# Antibody Fv design against an Actinomycetes recombinase

The target is a recombinase from Actinomycetes, or possibly one domain of it.

Target sequence: MININPKMLPRLDEIEVDLLARRARAEAEGWLGEIEGIDLTLIFLRQKRDQTRRLARVAPIHLGMPGMPTPGEA

Starting Fv, numbered sequentially along the heavy (H:) and light (L:) chains: VH: EVQLVESGGGLVQPGGSLRLSCVASGLTISSSAMSWVRQAPGKGLEWVSAIASPGGITYYSDSVKGRFTISRDSSMNTLYLQMDSLRVEDTAVYFCARMVDYELGPGEVFLRFIPYWGQGTLVTVSS VL: QSVVTQPPSVSAAPGQKVTISCSGGSFFFELLDTSWYQQLPGTAPKLLIYDDDERASGIPDRFSGSKSGTSATLDITGLQTGDEADYYCGTFDLLHRAFVFGGGTKLTVL

Predicted starting complex, target first:
């Protein structure tokens, strides 16, 4: 199971921007191994972000998670 | 109970080759992510190689790429490390380890952590 | 610079608390999951903590992990002489497709 922390959501977006900038440079330089590593890291980041967003929308999260809905319907 | 038993260590000259084996019980090697981790005398842990459960994708540290090959034999429930072009700095205790991985897509994994370790086999590379 | 670094040694008295750090050198360290391992003298390593803060089966709650920013931490409370060991953090560097350990921290209980 992927480690999930809703407080990371804004930070995941920032990390994605940095990874995409590195990818553009690696493409320009022809660094194929770095491109592959960045793409794998982006896949992991996107899956972690998707699972975190899904949990934040449906799973009730109270106390310590600003703006998150109360545990769903319970 | 999971048990991992390494064998095949020994004394070898620089430039030589050696194959390590790790026989497992209590787990199925062909369906498990597996790894080799080494520790030079008096030094820390150094990850060497891994083989992922889906598709058998292999990973190697930069220190061993092109010289070491990880593989497995499902009929013998055995993990292997073929070590070629050995150097003095490869001297270490080599641990067989079971990893937990996370599938990112077809044949791509995140190697998460190492819950089971063998007791290690010593490889000494010396002239 | 290595992906993760640890202090070479820490010490404290029996019954006290010690904190061992694992500092990430990469901007994406916050994304990665950290694990912690104990190696008693002459033995194989043993998993203590995975996923930054989850205790492995059979590990007492005086061992705890956390992660904030680019730093992961192992806390050990109620120190016992049997806790004298080397401690390693580990993570998978997706960028380089390599699992990495910190350099290890020797804990001395004085």
């Amino acid at each position: 199971m992927i480690n999930i922390n809703p407080k990371m959501l804004p930070r995941l977006d920032e990390i994605e921007v940095d990874l995409l900038a590195r990818r553009a440079r690696a493409e320009a330089e022809g660094w194929l191994g770095e491109i592959e590593g960045i793409d794998l890291t982006l896949i992991f980041l996107r899956q972690k972000r998707d699972q975190t967003r899904r949990l934040a929308r449906v799973a009730p999260i109270h106390l310590g998670m600003p703006g998150m809905p109360t545990p769903g319907e319970a | 109970e999971v048990q991992l038993v390494e064998s095949g260590g020994g004394l070898v000259q620089p430039g030589g080759s050696l194959r390590l084996s790790c026989v497992a019980s209590g787990l199925t090697i062909s369906s498990s992510a597996m790894s080799w981790v080494r520790q030079a005398p008096g030094k820390g842990l150094e990850w060497v190689s891994a083989i992922a459960s889906p598709g058998g994708i292999t990973y190697y540290s930069d220190s061993v790429k092109g010289r070491f090959t990880i593989s497995r034999d499902s009929s013998m429930n055995t993990l292997y490390l073929q070590m070629d072009s050995l150097r003095v700095e490869d001297t270490a205790v080599y641990f067989c380890a079971r990893m937990v991985d996370y599938e990112l897509g077809p044949g791509e994994v995140f190697l998460r952590f190492i819950p089971y370790w063998g007791q290690g086999t010593l490889v000494t590379v010396s002239s | 610079q290595s992906v993760v670094t640890q202090p070479p040694s820490v010490s404290a008295a029996p019954g006290q608390k010690v904190t061992i750090s694992c500092s990430g050198g990469s901007f994406f360290f916050e994304l990665l999951d950290t694990s912690w391992y104990q190696q008693l003298p002459g033995t194989a390593p043993k998993l203590l903590i995975y996923d930054d803060d989850e205790r492995a089966s059979g590990i007492p709650d005086r061992f705890s992990g956390s992660k904030s920013g680019t730093s992961a931490t192992l806390d050990i409370t109620g120190l016992q002489t049997g806790d004298e060991a080397d401690y390693y953090c580990g993570t998978f560097d997706l960028l380089h497709r390599a699992f990495v350990f910190g350099g290890g921290t020797k804990l001395t209980v004085l």

All structures and binding outcomes here are computational predictions, and none has been measured.

## Candidate 1: L:S26T and L:L94P

With L:S26T in CDR-L1 and L:L94P in CDR-L3, predicted binding is improved over the starting design. Neither serine nor threonine at L:26 holds a steady contact with the target. L:Leu94 packs against the target's Leu40, Thr41 and Phe44, and proline keeps Leu40 and Thr41 while giving up Phe44.

Proline restricts the backbone and may hold the loop in a useful shape, but the gain cannot be assigned to either change alone. Both carry forward into the running best.

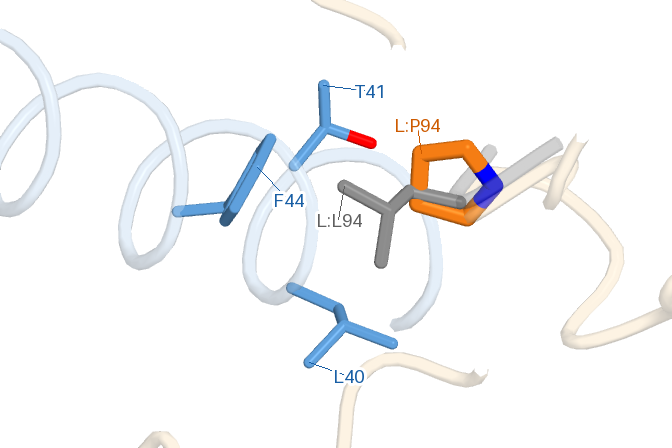
L:L94P beside target Leu40, Thr41 and Phe44, with the old side chain in gray, the new one in orange and target residues in blue. Here and below, any dashes link polar atoms that lie close in one sampled model; the description keeps to bonds found in a majority of the models.

## Candidate 2: L:L32M

L:L32M, in CDR-L1, is predicted to be very harmful. L:Leu32 has no stable contact with the target, yet the methionine variant cannot be placed on the target with confidence. The contacts do not explain this, though the branched leucine may support the shape of its loop better than flexible methionine does. The change is dropped.

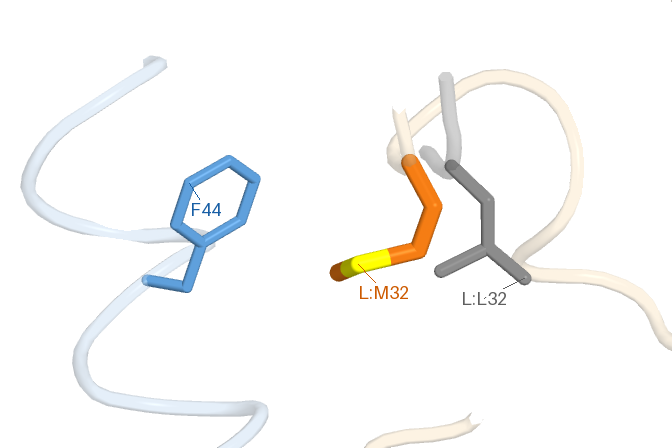
L:L32M with target Phe44.

## Candidate 3: H:L104V and L:D33H

Combining H:L104V in CDR-H3 with L:D33H in CDR-L1 reduces predicted binding. H:Leu104 lies against target Leu40, Ile43 and Phe44, and makes a backbone hydrogen bond to Gln47. The shorter valine retains only Leu40 and Ile43. L:Asp33 forms a salt bridge with target Lys48, whereas histidine merely grazes Ile2, Phe44 and Lys48.

Nearby aromatic residues pick up some packing on target Leu40 and Phe44, but L:Asp52 loses its hydrogen bond to Asn3 and L:Arg97 leaves Leu40. Shorter hydrophobic reach, the lost charge pair or both could account for the decline. Neither change is kept.

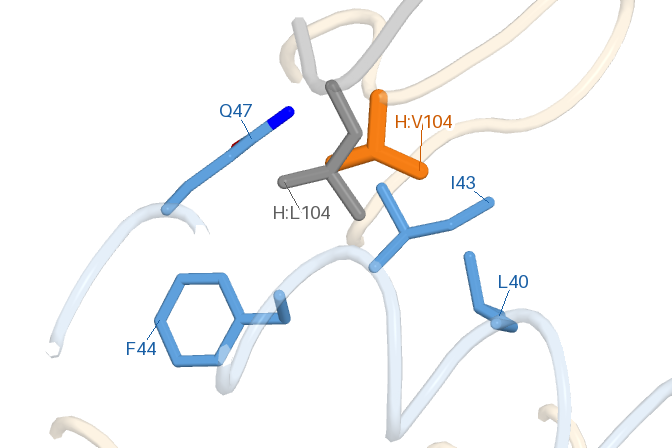
H:L104V with target Leu40, Ile43, Phe44 and Gln47.

## Candidate 4: L:D52E

Predicted binding is essentially unchanged by L:D52E in CDR-L2. Aspartate hydrogen-bonds to Asn3, in the loop at the start of the target chain, while the longer glutamate rests against it instead. That particular hydrogen bond therefore seems dispensable. The running best keeps L:Asp52.

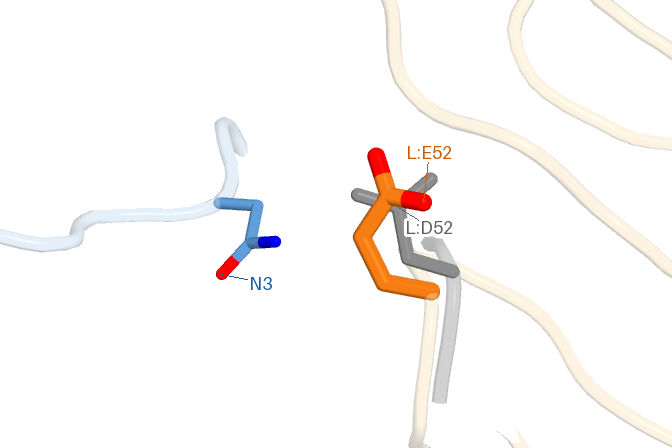
L:D52E with target Asn3.

## Candidate 5: H:E103Y

H:E103Y, in CDR-H3, is predicted to be harmless, with no clear benefit. Glutamate and tyrosine both only brush target Gln47. The side chain probably sits too far out for its charge or an aromatic ring to matter, and the change is not carried forward.

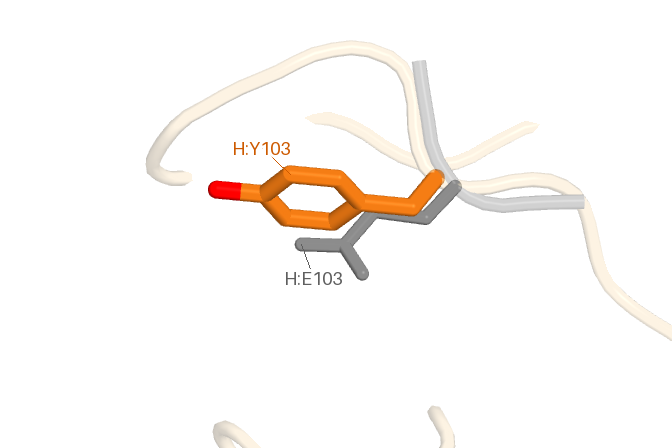
H:E103Y, with no target residue close enough to be drawn.

## Candidate 6: L:F27E

With L:F27E in CDR-L1, predicted affinity decreases sharply. L:Phe27 packs along a target helix at Asp18, Leu19 and Arg22, and makes a backbone hydrogen bond to Arg11. The glutamate variant has no reliable modelled complex.

An acid might seem a good partner for target Arg22, but it removes a broad nonpolar surface and would bring a negative charge near Asp18. Either could explain the loss. L:Phe27 stays.

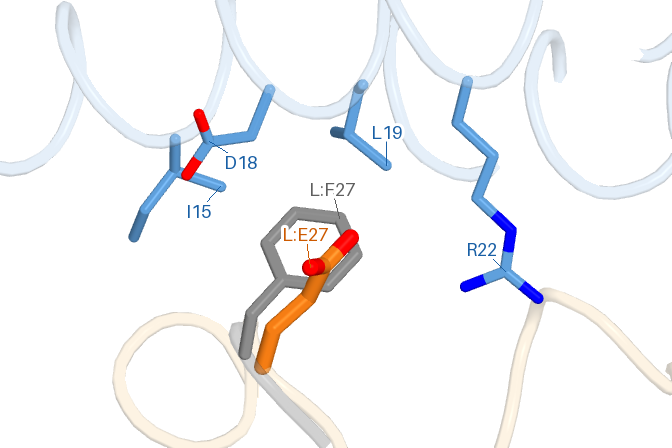
L:F27E with target Ile15, Asp18, Leu19 and Arg22.

## Candidate 7: H:R112L and L:P94L

The candidate carrying H:R112L in CDR-H3 and the reversion L:P94L in CDR-L3 is predicted to bind much more weakly. In the running best, H:Arg112 hydrogen-bonds to the backbone of target Met1, and L:Pro94 sits against Leu40 and Thr41. The variant's placement is too uncertain to describe new contacts.

A leucine side chain cannot make the arginine's hydrogen bond, and removing proline may loosen CDR-L3. This candidate does not separate the two effects, and the pair is discarded.

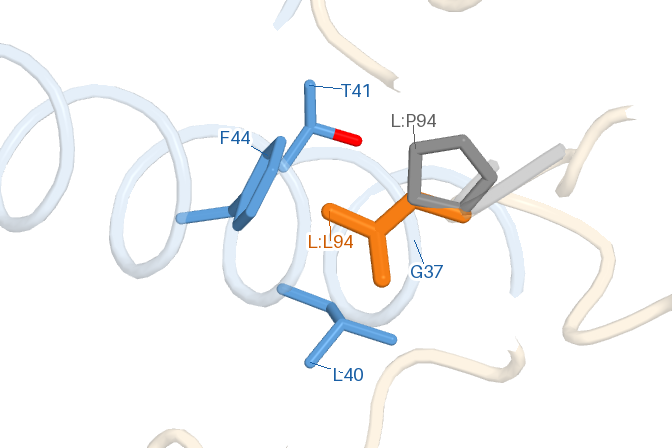
L:P94L, laid onto the earlier design's pose, with target Gly37, Leu40, Thr41 and Phe44.

## Candidate 8: L:F27E and L:F92W

Predicted binding is greatly reduced when L:F27E is paired with L:F92W in CDR-L3. The aromatic ring that covers target Asp18, Leu19 and Arg22 is again removed, while L:Phe92 has no steady target contact to lose. No dependable binding arrangement emerges.

L:F27E alone produces a similar drop, so the result shows only that tryptophan does not rescue it. The running best stands.

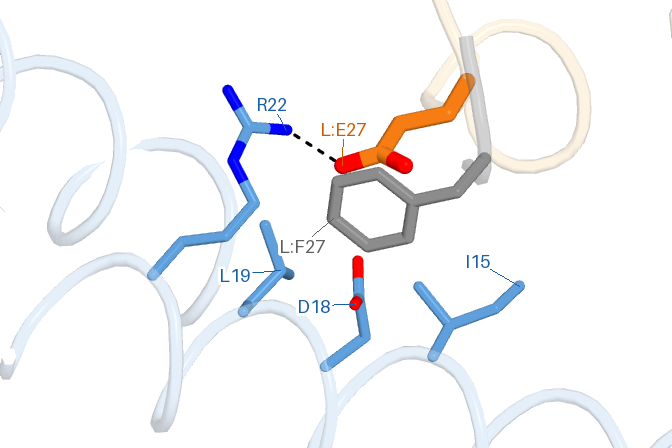
L:F27E with target Ile15, Asp18, Leu19 and Arg22.

## Candidate 9: H:E108L

With H:E108L in CDR-H3, predicted affinity increases. Both residues pack against target Leu40, but leucine offers it a nonpolar partner and probably avoids the cost of shielding a carboxylate from water.

The light chain also gains contacts: L:Phe27 reaches target Ile15, L:Phe92 meets Leu40, and L:Arg97 hydrogen-bonds to the backbone of Gly33. This suggests a closer fit across the interface, arising from a single change. The candidate becomes the running best.

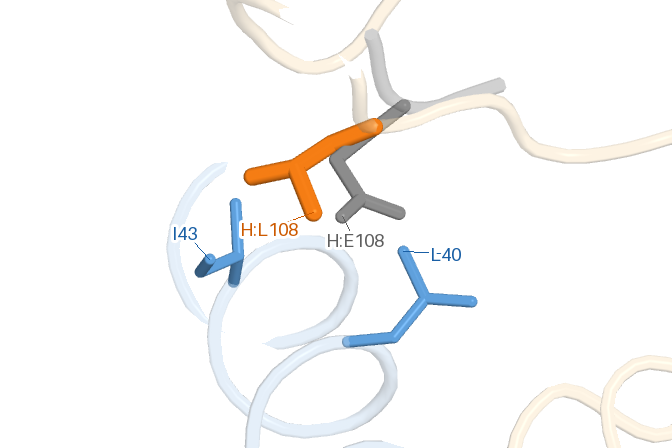
H:E108L with target Leu40 and Ile43.

## Candidate 10: H:S53G and L:E54K

Together, H:S53G in CDR-H2 and L:E54K in CDR-L2 are predicted to be helpful. Position H:53 makes no lasting target contact as serine or glycine. L:Glu54 makes none either, and lysine only just reaches target Asn3.

These contacts offer little explanation. Altered loop flexibility or surface charge could contribute, but neither change is tested alone. Both join the running best.

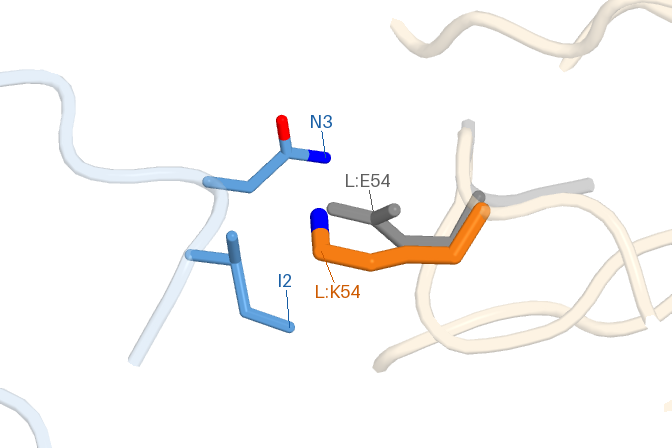
L:E54K with target Ile2 and Asn3.

## Candidate 11: H:V109T, H:F110V, H:R112L and L:T34V

With H:V109T, H:F110V and H:R112L in CDR-H3, plus L:T34V in CDR-L1, the Fv is predicted to bind more tightly. H:Phe110 packs on target Phe44, and the smaller valine contacts both Leu40 and Phe44. Position H:109 skims Leu40 before and after, while H:112 and L:34 have no steady target contact in either form.

The Fv shifts on the target, and L:Phe28 gains packing against Ile15. A compact side chain at H:110 may allow this new seating, although no single change can be credited. H:Arg112 has already lost its bond to target Met1 in the running best, so leucine removes no interaction here. Its acceptance points tentatively to L:P94L as the problem in candidate 7, though the backgrounds differ. All four changes carry forward.

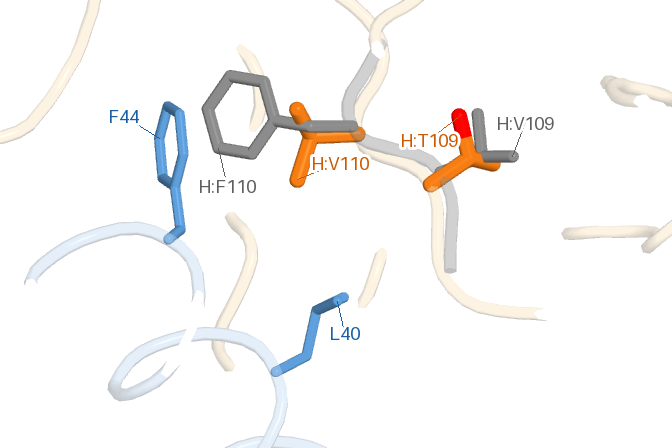
H:F110V and H:V109T with target Leu40 and Phe44, the old binder laid onto the new pose.

## Candidate 12: L:R97K

L:R97K, in CDR-L3, leaves predicted binding about the same. Arginine forms a salt bridge with target Glu36, hydrogen-bonds to the Gly33 backbone and packs along Glu36, Gly37 and Leu40. Lysine preserves only the salt bridge and the Leu40 packing, which suggests that a positive charge on a long side chain is enough here. The running best retains arginine.

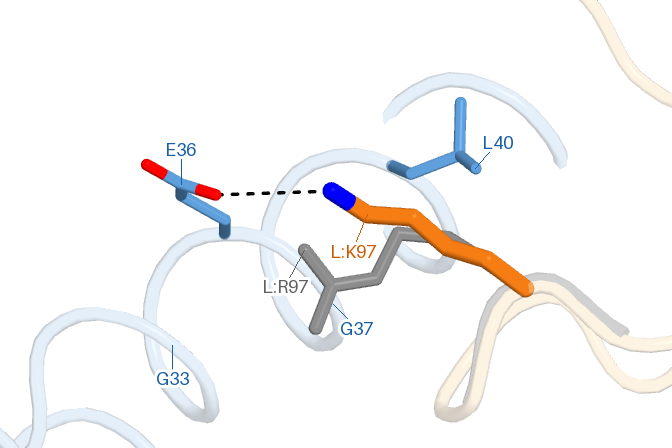
L:R97K with target Gly33, Glu36, Gly37 and Leu40.

## Candidate 13: L:F27H, L:L31T, L:D51F and L:F92K

The set of L:F27H, L:L31T, L:D51F and L:F92K, spanning all three light-chain CDRs, greatly reduces predicted binding. In the running best, L:Phe27 covers target Ile15, Asp18, Leu19 and Arg22. L:Leu31 packs against Leu12, Phe44 and Leu45, with a backbone hydrogen bond to Lys48. L:Phe92 lies on Leu40, and L:Asp51 hardly reaches Met1.

The variant cannot be positioned confidently. Replacing hydrophobic contact residues with polar or charged ones is a likely cause, but their separate effects are unknown. None of the changes is kept.

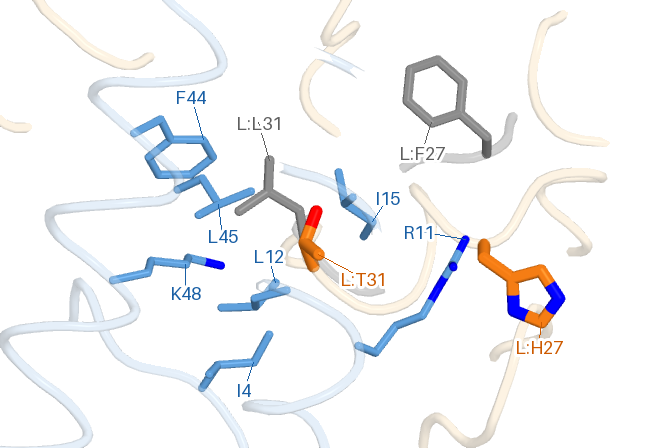
L:L31T and L:F27H, laid onto the earlier design's pose, with target Ile4, Arg11, Leu12, Ile15, Phe44, Leu45 and Lys48.

## Candidate 14: H:F113Y and L:L32M

Predicted affinity decreases with H:F113Y in CDR-H3 and L:L32M in CDR-L1. Position H:113 has no steady target contact either way. L:Leu32 only grazes target Lys48, whereas methionine packs against Phe44.

The Fv moves, bringing H:Tyr102 onto target Phe44 and L:Asp33 into packing and hydrogen bonding with Asn3. Meanwhile, L:Phe27 loses its Arg11 hydrogen bond and Asp18 packing, and L:Phe28 leaves Ile15. As in candidate 2, methionine may disturb CDR-L1, although H:F113Y could also contribute. Both changes are dropped.

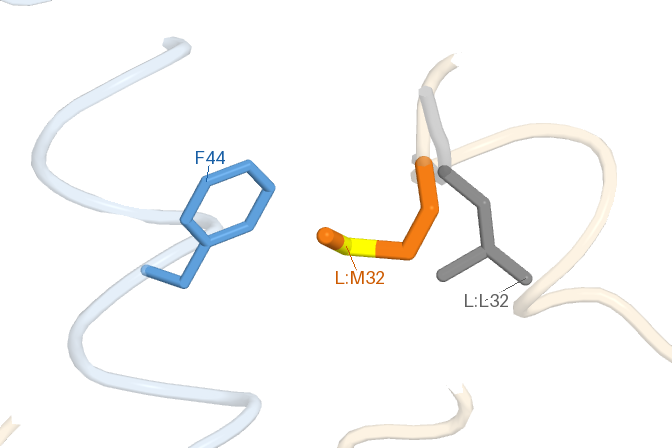
L:L32M with target Phe44.

## Candidate 15: L:L95R

L:L95R, in CDR-L3, is predicted to be strongly harmful. Leucine packs against target Ile38 and makes a backbone hydrogen bond to Thr41. Arginine loses both and lies against Gly37 instead.

The complex rearranges: H:Val110 leaves target Leu40, and L:Phe27 loses its Ile15 packing and Arg11 hydrogen bond. New packing on Met1, Thr41 and Ile43 does not compensate. A long, charged side chain probably fits poorly at the nonpolar Ile38 site, and L:Leu95 stays.

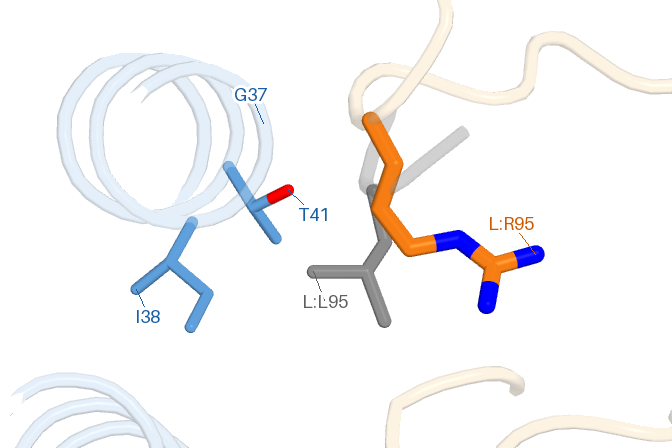
L:L95R with target Gly37, Ile38 and Thr41.

## Final design

Candidate 11 is the overall best. It has a confidently modelled interface and is predicted to bind much more tightly than the starting design. It carries H:S53G, H:E108L, H:V109T, H:F110V, H:R112L, L:S26T, L:T34V, L:E54K and L:L94P.

Final sequence: VH: EVQLVESGGGLVQPGGSLRLSCVASGLTISSSAMSWVRQAPGKGLEWVSAIAGPGGITYYSDSVKGRFTISRDSSMNTLYLQMDSLRVEDTAVYFCARMVDYELGPGLTVLLFIPYWGQGTLVTVSS VL: QSVVTQPPSVSAAPGQKVTISCSGGTFFFELLDVSWYQQLPGTAPKLLIYDDDKRASGIPDRFSGSKSGTSATLDITGLQTGDEADYYCGTFDPLHRAFVFGGGTKLTVL

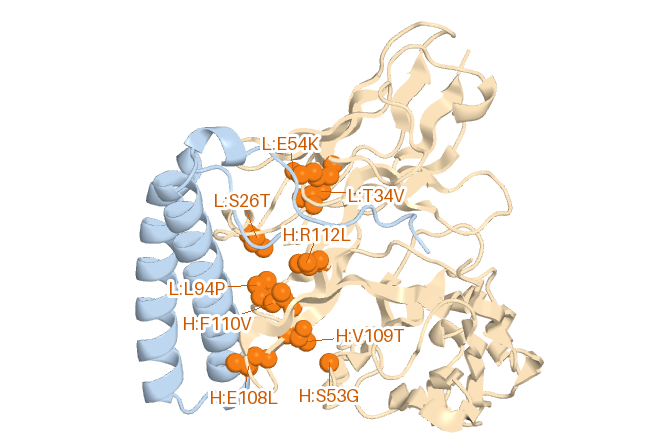
The final complex, with the target in pale blue, the binder in pale orange and side chains that differ from the start as orange spheres.

## What this target wants from a binder

The predictions favor nonpolar coverage of the target helix bearing Ile38, Leu40, Ile43 and Phe44. H:Leu104, H:Leu108, H:Val110, L:Phe92, L:Pro94 and L:Leu95 supply it. The clearest evidence, from single changes, supports leucine over glutamate at H:108 and over arginine at L:95. Support for proline at L:94 and valine at H:110 comes only from combined changes.

On the other contacted helix, the predictions favor L:Phe27 against target Ile15, Asp18, Leu19 and Arg22. L:Leu31 spans the two helices, touching Leu12, Phe44 and Leu45.

Charge pairs accompany this packing: L:Glu30 with target Arg11, L:Asp33 with Lys48, and L:Arg97 with Glu36. Lysine serves about equally well at L:97, and the peripheral positions H:103 and L:52 tolerate the changes tried.

The predictions disfavor charged side chains at L:27, L:95 and H:108, methionine at L:32, and shortening H:Leu104 while removing the L:Asp33 salt bridge. They also argue against accepting new contacts at the cost of CDR-L1's hold on target Arg11 and Ile15.